# Designing a nanobody against a DUF1918 domain

How can a binder cover a surface where greasy side chains lie among both acids and bases? Burying the first is favorable, but taking water from the others carries a price. This is the problem posed by a site on a DUF1918 domain-containing protein from Micrococcaceae.

Target sequence: MPVDKNTVVHSCHELTAGDEIVARSMGSLVHRGRVAERVPDHGLFWIMDELSGGRRLLDMSDLEIVRVPSAAIPANTNTEQTAD

Starting nanobody: QVQLQESGGGLVQAGGSLRLSCAVSGSTIGVLSLDWYRQAPGKQRELVASLLIGGIIWYADSVKGRFTITRDNAKNTVYLQMNSLKPEDTAVYYCHAEQRTPGRPGYSDDYWGQGTQVTVSS

Co-folded model of the target and the binder:
Amino acid sequence: MPVDKNTVVHSCHELTAGDEIVARSMGSLVHRGRVAERVPDHGLFWIMDELSGGRRLLDMSDLEIVRVPSAAIPANTNTEQTAD
Amino acid sequence: QVQLQESGGGLVQAGGSLRLSCAVSGSTIGVLSLDWYRQAPGKQRELVASLLIGGIIWYADSVKGRFTITRDNAKNTVYLQMNSLKPEDTAVYYCHAEQRTPGRPGYSDDYWGQGTQVTVSS
Repeated sequence: MPVDKNTVVHSCHELTAGDEIVARSMGSLVHRGRVAERVPDHGLFWIMDELSGGRRLLDMSDLEIVRVPSAAIPANTNTEQTAD
Repeated sequence: QVQLQESGGGLVQAGGSLRLSCAVSGSTIGVLSLDWYRQAPGKQRELVASLLIGGIIWYADSVKGRFTITRDNAKNTVYLQMNSLKPEDTAVYYCHAEQRTPGRPGYSDDYWGQGTQVTVSS
């Protein structure tokens, strides 16, 4: 069976602590990290930001959340996959 | 720009109470997410309580029912009322604020206070 490379998360209830996610705003990646604490009934959750190592609060009403498979190499926001 | 100043820490017997204060300047607290973190010696800093925009409140399981986060908009101050204190609550407590960055969707700035020591003797 093909495995979805990335899965859009539609509800905070779908997230589990430790899930690796990227957050997008208007199609642009703005944050990446692993899910920590959650407030599912309000669509709010914290991540451990991979670059800073700090906690960041995310609001699903303002961001598109995409779950990244835990075994995958983390996606880079500035990766050029095609040479000029 | 946003500055946070904690106060109210000290030494207290187990079972006692303290109220921590975090005075905020450079912004009104109504537009910030405000948090209390703590860090015990040799441990990683942990989130204790949050007062989120919209009045949404979150507590760590270890403090639920004992700690209460509140705010006073007139004094631009957030509080952490800590009751039924235990020796494991001994830590430096930090006020933290998150402010949305103007013109950068999905970005915010973080601000930290200097910390205030809470020591709970058995």

Every structure and outcome here is computed, with no measured affinity behind it. Numbering runs sequentially along each chain, without an antibody scheme. Each mutant is made from the best design so far, and mutations are always in the binder.

## 1. Leu52Ile, Ile56Gln, Glu98Arg

Can these mutations be regarded as beneficial for engaging the target?

Prediction: No, they are detrimental, and the starting design stays. In CDR2, Leu52 rests against target Trp46 and Leu57, and Ile56 against target His42, while Glu98 in CDR3 grazes target Arg56. The mutant cannot be placed reliably. Repulsion between arginines is one possible cause.

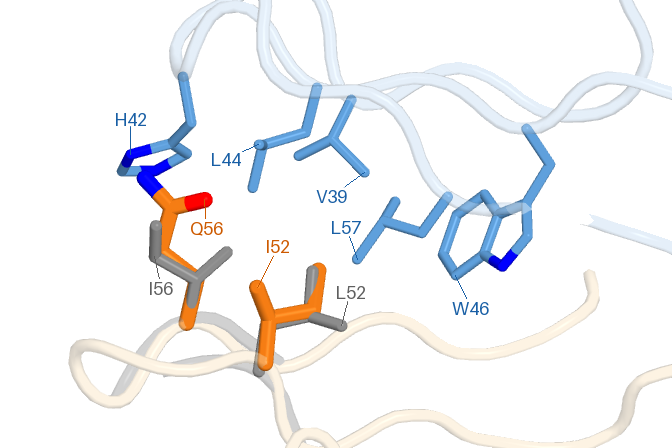
Leu52Ile and Ile56Gln overlaid on the earlier pose, with old side chains gray, new ones orange, and target residues including His42, Trp46 and Leu57 blue. In every panel, a dashed line is a polar contact in that particular model; the description keeps to bonds found in a majority of the models.

## 2. Leu52Asn, Pro105Tyr, Tyr107Phe

Do these mutations cost us anything in binding?

Prediction: Yes, binding weakens, so they are dropped. Asn52 puts a polar amide where leucine meets target Trp46 and Leu57. In CDR3, position 105 grows near target Ser25, and Tyr107, which lies against target Val30, loses its hydroxyl. No dependable pose emerges to separate these effects.

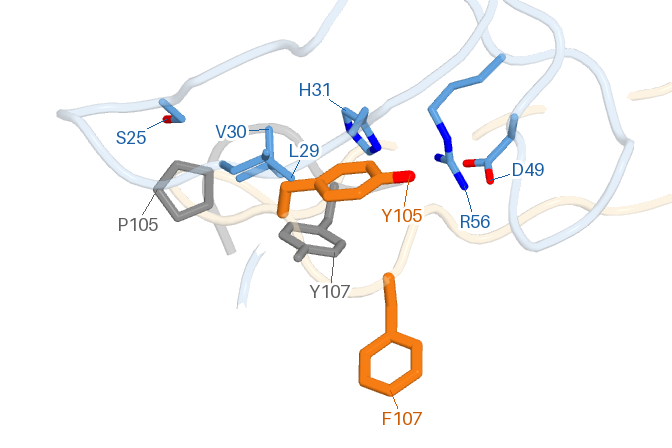
Pro105Tyr and Tyr107Phe overlaid on the earlier pose, near target Ser25, Val30 and His31.

## 3. Ser50Pro, Arg100Gln, Tyr107Asn

Would the nanobody bind better or worse after these mutations?

Prediction: Worse, and the starting design stays. Binder Ser50 touches target Trp46, Arg100 brushes target Asp62, and Tyr107 covers target Val30. The new contacts are uncertain, but proline may distort the strand, while the other mutations remove a charge and an aromatic ring.

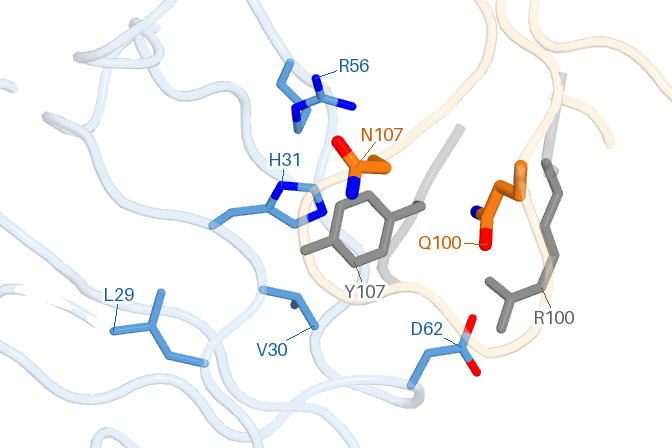
Arg100Gln and Tyr107Asn overlaid on the earlier pose, near target Val30 and Asp62.

## 4. Ser33Gln, Trp58Asn, Pro105Arg

Compared with the best design so far, does this mutant bind better?

Prediction: No, binding declines, and it is set aside. Binder Ser33 and Pro105 make only glancing contact, whereas Trp58 spans target Glu37, Val39 and Trp46. Losing that broad ring is a plausible cause, though the mutant has no trustworthy pose.

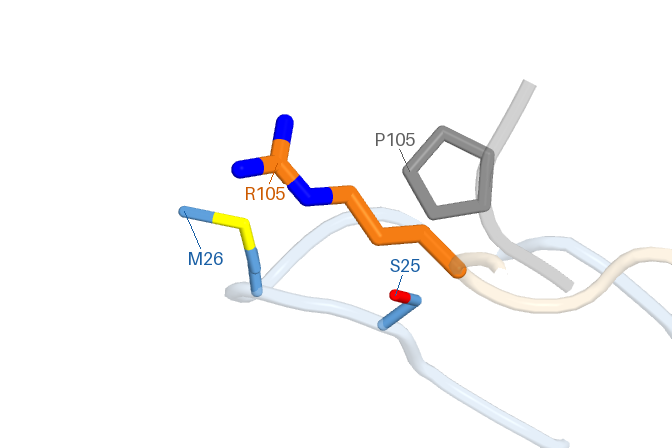
Pro105Arg beside target Ser25 and Met26.

## 5. Leu52Val, Gly106Ile, Tyr107His

Does binding survive these mutations intact?

Prediction: No, it weakens, and none is kept. The backbone of binder Gly106 hydrogen-bonds to target His31, an arrangement that branched isoleucine may strain. Val52 and His107 also offer less nonpolar surface to target Trp46 and Val30, respectively. With the pose unresolved, these remain inferences.

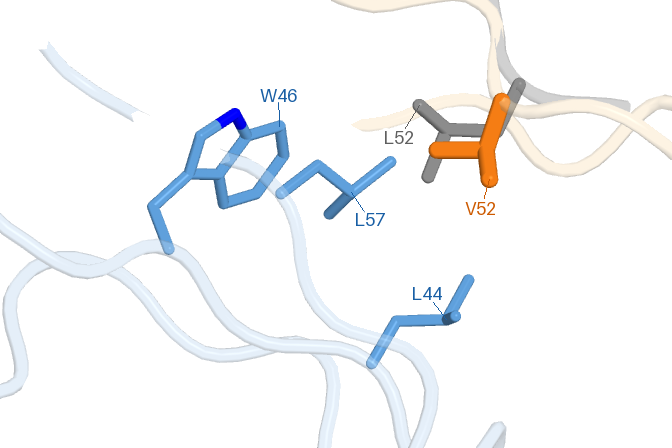
Leu52Val overlaid on the earlier pose, near target Leu44, Trp46 and Leu57.

## 6. Ile53Lys

Can Ile53Lys be regarded as beneficial?

Prediction: Yes, greatly, and it becomes the best design so far. Ile53 in CDR2 has no lasting target contact. Lysine lies against target Leu44 and Asp59 and forms salt bridges with Asp59 and Asp62. Its hydrocarbon stem and charged tip appear to suit this boundary between greasy and acidic surface.

Elsewhere, binder Leu52 reaches target Leu44, and binder Glu98 pairs with target Arg56. Binder Tyr37 and Trp58 give up contacts with target Arg55 and Val39, respectively.

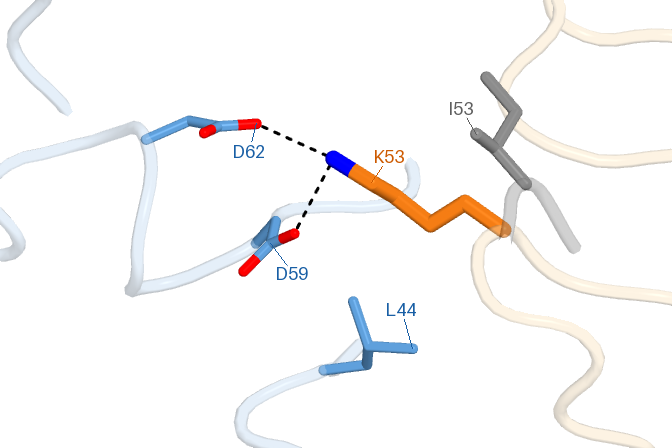
Ile53Lys beside target Leu44, Asp59 and Asp62.

## 7. Ser108Trp

Does Ser108Trp cost us anything?

Prediction: Yes, much binding is lost, so serine stays. Ser108 in CDR3 hydrogen-bonds to target Arg56 through both backbone and side chain. Tryptophan loses both bonds and leans on target His31 instead, apparently a poor exchange.

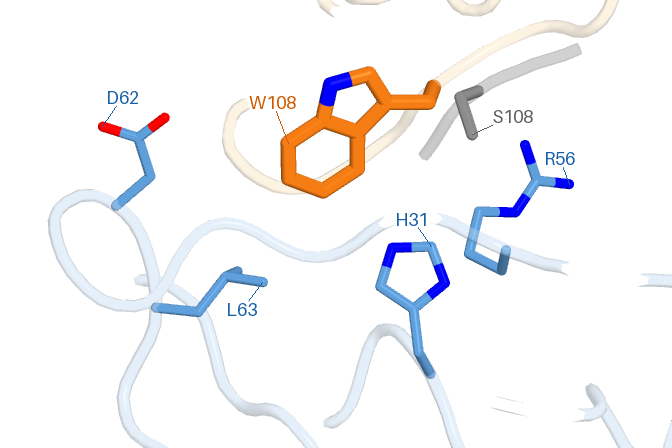
Ser108Trp near target His31 and Arg56.

## 8. Glu98Met

Would the nanobody bind better or worse after Glu98Met?

Prediction: Neither, it should be similar, and Glu98 stays. Methionine still touches target Arg56 but gives up the salt bridge to it, along with packing and a backbone hydrogen bond at target Leu57. Salt bridges from binder Lys53 to target Asp62 and binder Asp110 to target Arg56 also go. New links may compensate: binder Arg100 pairs with target Asp59, and the Pro105 backbone bonds to target Ser25.

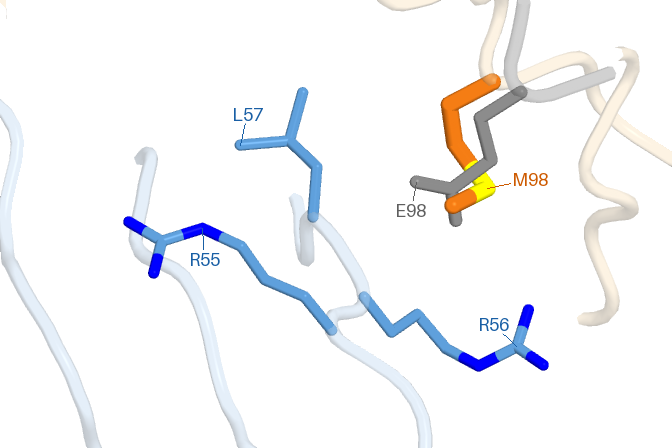
Glu98Met beside target Arg55, Arg56 and Leu57.

## 9. Lys53Arg, Ile56Leu, Tyr107Ile

Does this mutant improve on the best design so far?

Prediction: No, binding declines, and it is dropped. Arg53 keeps the salt bridge to target Asp59 but loses the one to Asp62 and lysine's packing, suggesting that charge alone is insufficient. Leu56 still meets target His42. Ile107 retains target Val30 but loses tyrosine's hydrogen bond to the target Leu29 backbone, which could also matter.

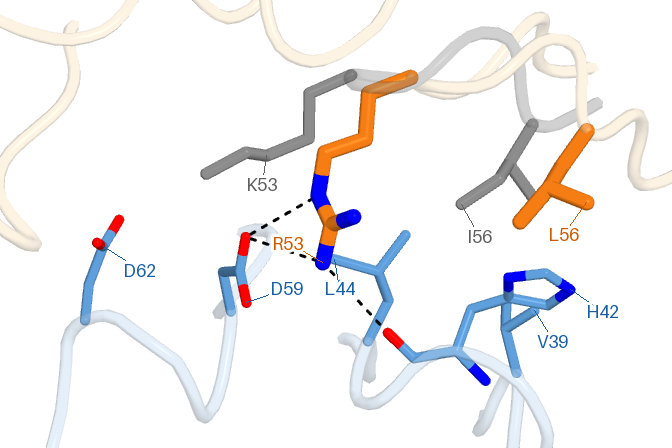
Lys53Arg and Ile56Leu near target His42, Leu44, Asp59 and Asp62.

## 10. Glu98Gln, Ser108Thr, Asp110Met

Does binding survive these CDR3 mutations intact?

Prediction: Yes, and it improves, so all three carry forward. Both acids lose their salt bridges to target Arg56, but Gln98 keeps its packing and its hydrogen bond to the target Leu57 backbone. Thr108 preserves both bonds to target Arg56, and Met110 lies against that arginine.

Binder Tyr37 gains contacts with target Gly54 and Arg55, and Pro105 bonds to target Ser25, while Lys53 releases target Asp62. Packing around the arginine may be worth more than charge pairing, though no single mutation can be credited.

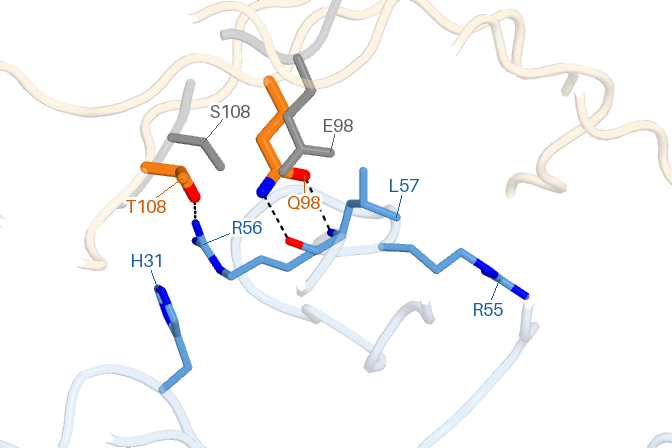
Glu98Gln and Ser108Thr near target His31, Arg56 and Leu57.

## 11. Thr108Ala

Can Thr108Ala be regarded as beneficial?

Prediction: No, it is strongly detrimental, so threonine stays. Alanine keeps the backbone hydrogen bond to target Arg56 but has no hydroxyl for the second. Binder Gln98 also slips off that arginine, and Tyr37 loses its contacts with target Gly54 and Arg55. The hydroxyl probably helps organize this region, and a new salt bridge from binder Arg100 to target Asp59 does not make up for it.

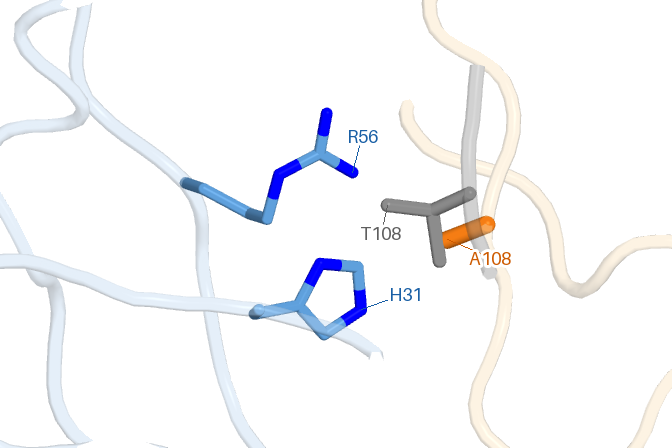
Thr108Ala beside target His31 and Arg56.

## 12. Leu52Trp

Does Leu52Trp cost us anything?

Prediction: Yes, a great deal of binding, so leucine stays. Leu52 nestles among target Leu44, Trp46 and Leu57. Tryptophan yields no reliable pose, probably because its rings are too bulky for that space.

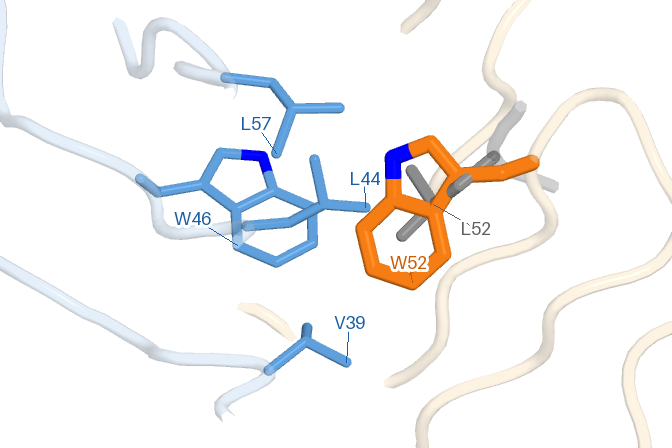
Leu52Trp near target Leu44, Trp46 and Leu57.

## 13. Leu52Phe, Ile56Val, Arg100Leu

Would binding be better or worse after these mutations?

Prediction: Much worse, and they are discarded. The pose is uncertain, leaving several possible causes. Phe52 may crowd the leucine's site, Val56 offers less surface to target His42, and Leu100 cannot keep arginine's salt bridge to target Asp62.

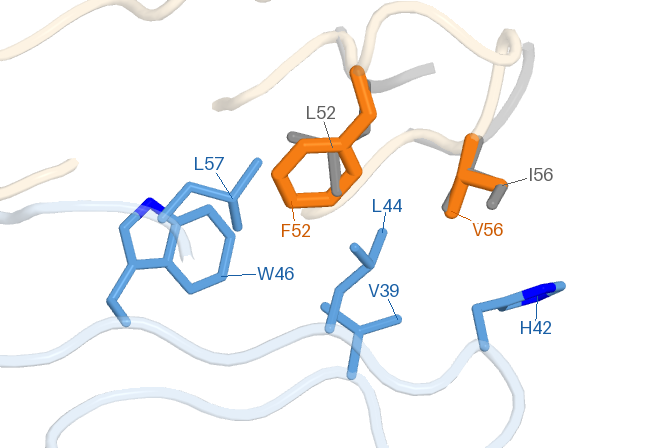
Leu52Phe and Ile56Val overlaid on the earlier pose, near target His42, Leu44 and Trp46.

## 14. Gln98Met

Compared with the best design so far, does Gln98Met improve binding?

Prediction: No, binding declines sharply, so glutamine stays. Methionine cannot supply the side-chain hydrogen bond to the target Leu57 backbone, and no convincing pose results. Yet mutant 8 tolerates Met98 alongside binder Ser108 and Asp110. Its effect therefore seems to depend on those neighbors, now threonine and methionine.

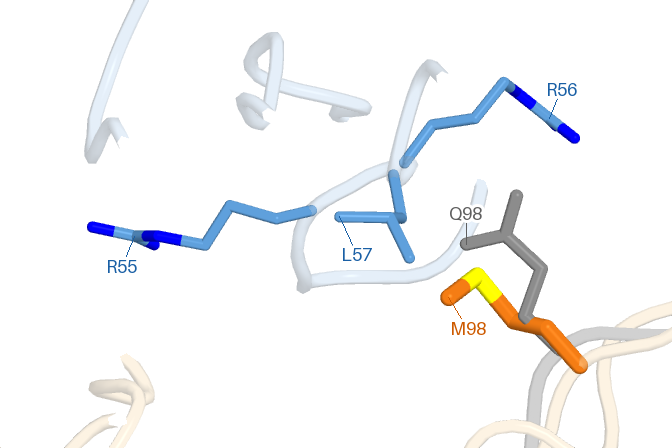
Gln98Met beside target Arg55, Arg56 and Leu57.

## 15. Leu52Gly

Does binding survive Leu52Gly intact?

Prediction: No, it weakens severely, and leucine stays. Glycine removes the side chain that meets target Leu44, Trp46 and Leu57, and the binder's placement becomes unclear. Taken with Leu52Trp, this suggests a site that needs filling but has little spare room.

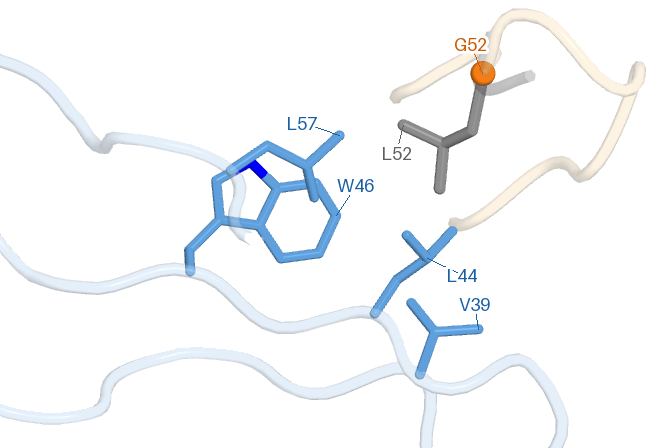
Leu52Gly overlaid on the earlier pose, near target Leu44, Trp46 and Leu57.

## 16. Ile56Val, Gly106Pro, Tyr107Ser

Can these mutations be regarded as beneficial?

Prediction: No, they are highly detrimental and are dropped. Proline restricts the backbone and removes its amide hydrogen, which may break the bond from position 106 to target His31. Val56 and Ser107 shrink the side chains facing target His42 and Val30. No reliable pose shows which matters most.

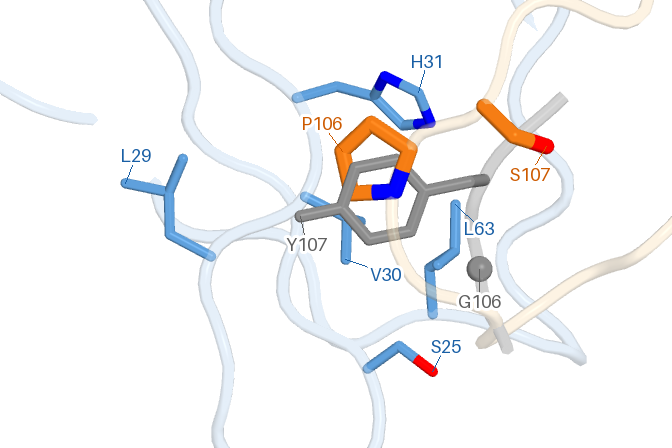
Gly106Pro and Tyr107Ser overlaid on the earlier pose, near target Leu29, Val30 and His31.

## 17. Ile29Phe, Gly55Asp, Ile57Glu

Do these mutations cost us anything in binding?

Prediction: No, the design gains binding, and all three are kept. Binder positions 29 in CDR1 and 55 and 57 in CDR2 make no persistent target contact before or after. Elsewhere, binder Leu32 gains target Leu57 and Arg100 pairs with target Asp59, while Tyr37 loses its contact with target Gly54 and its bond to Arg55, and Gln98 leaves target Arg56. The loops may shift, but the contacts do not clearly explain the gain.

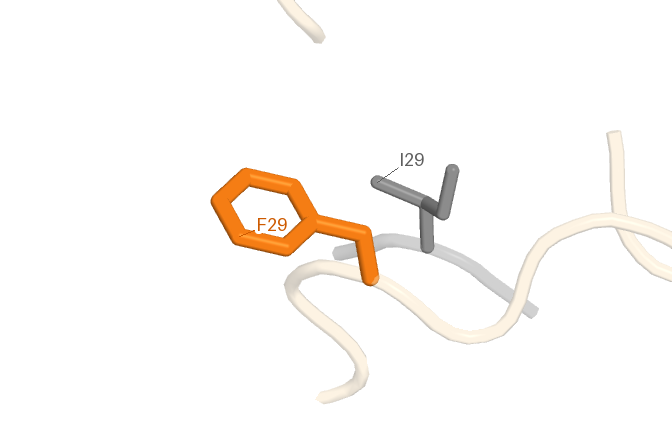
Ile29Phe, with no target residue near enough to draw.

## What this target wants from a binder

Mutant 17 is the best design overall, predicted to bind far better than the start. It carries Ile29Phe, Ile53Lys, Gly55Asp, Ile57Glu, Glu98Gln, Ser108Thr and Asp110Met.

Final sequence: QVQLQESGGGLVQAGGSLRLSCAVSGSTFGVLSLDWYRQAPGKQRELVASLLKGDIEWYADSVKGRFTITRDNAKNTVYLQMNSLKPEDTAVYYCHAQQRTPGRPGYTDMYWGQGTQVTVSS

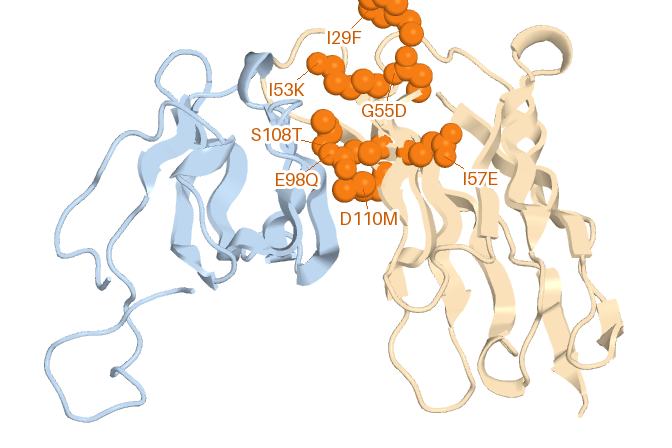
The final complex, with the target pale blue, the binder pale orange, and side chains that differ from the start as orange spheres.

In CDR2, the predictions favor a medium-sized aliphatic side chain, Leu52, against target Leu44, Trp46 and Leu57. Binder Ile56 on target His42 and binder Leu47 and Trp58 on target Trp46 extend that patch. At its acidic edge they favor Lys53, which combines packing with a salt bridge to target Asp59, while binder Arg100 pairs with target Asp59 and Asp62.

In CDR3, they favor a small hydroxyl side chain at 108 for target Arg56. The preferred combination joins Thr108 with Met110 against that arginine and Gln98 bonded to the target Leu57 backbone. Binder Gly106 and Tyr107 hold target His31 and Val30, although they are tested only alongside other mutations.

The predictions argue against tryptophan or glycine at 52, bulk or loss of the hydroxyl at 108, and methionine at 98 once Thr108 and Met110 are present.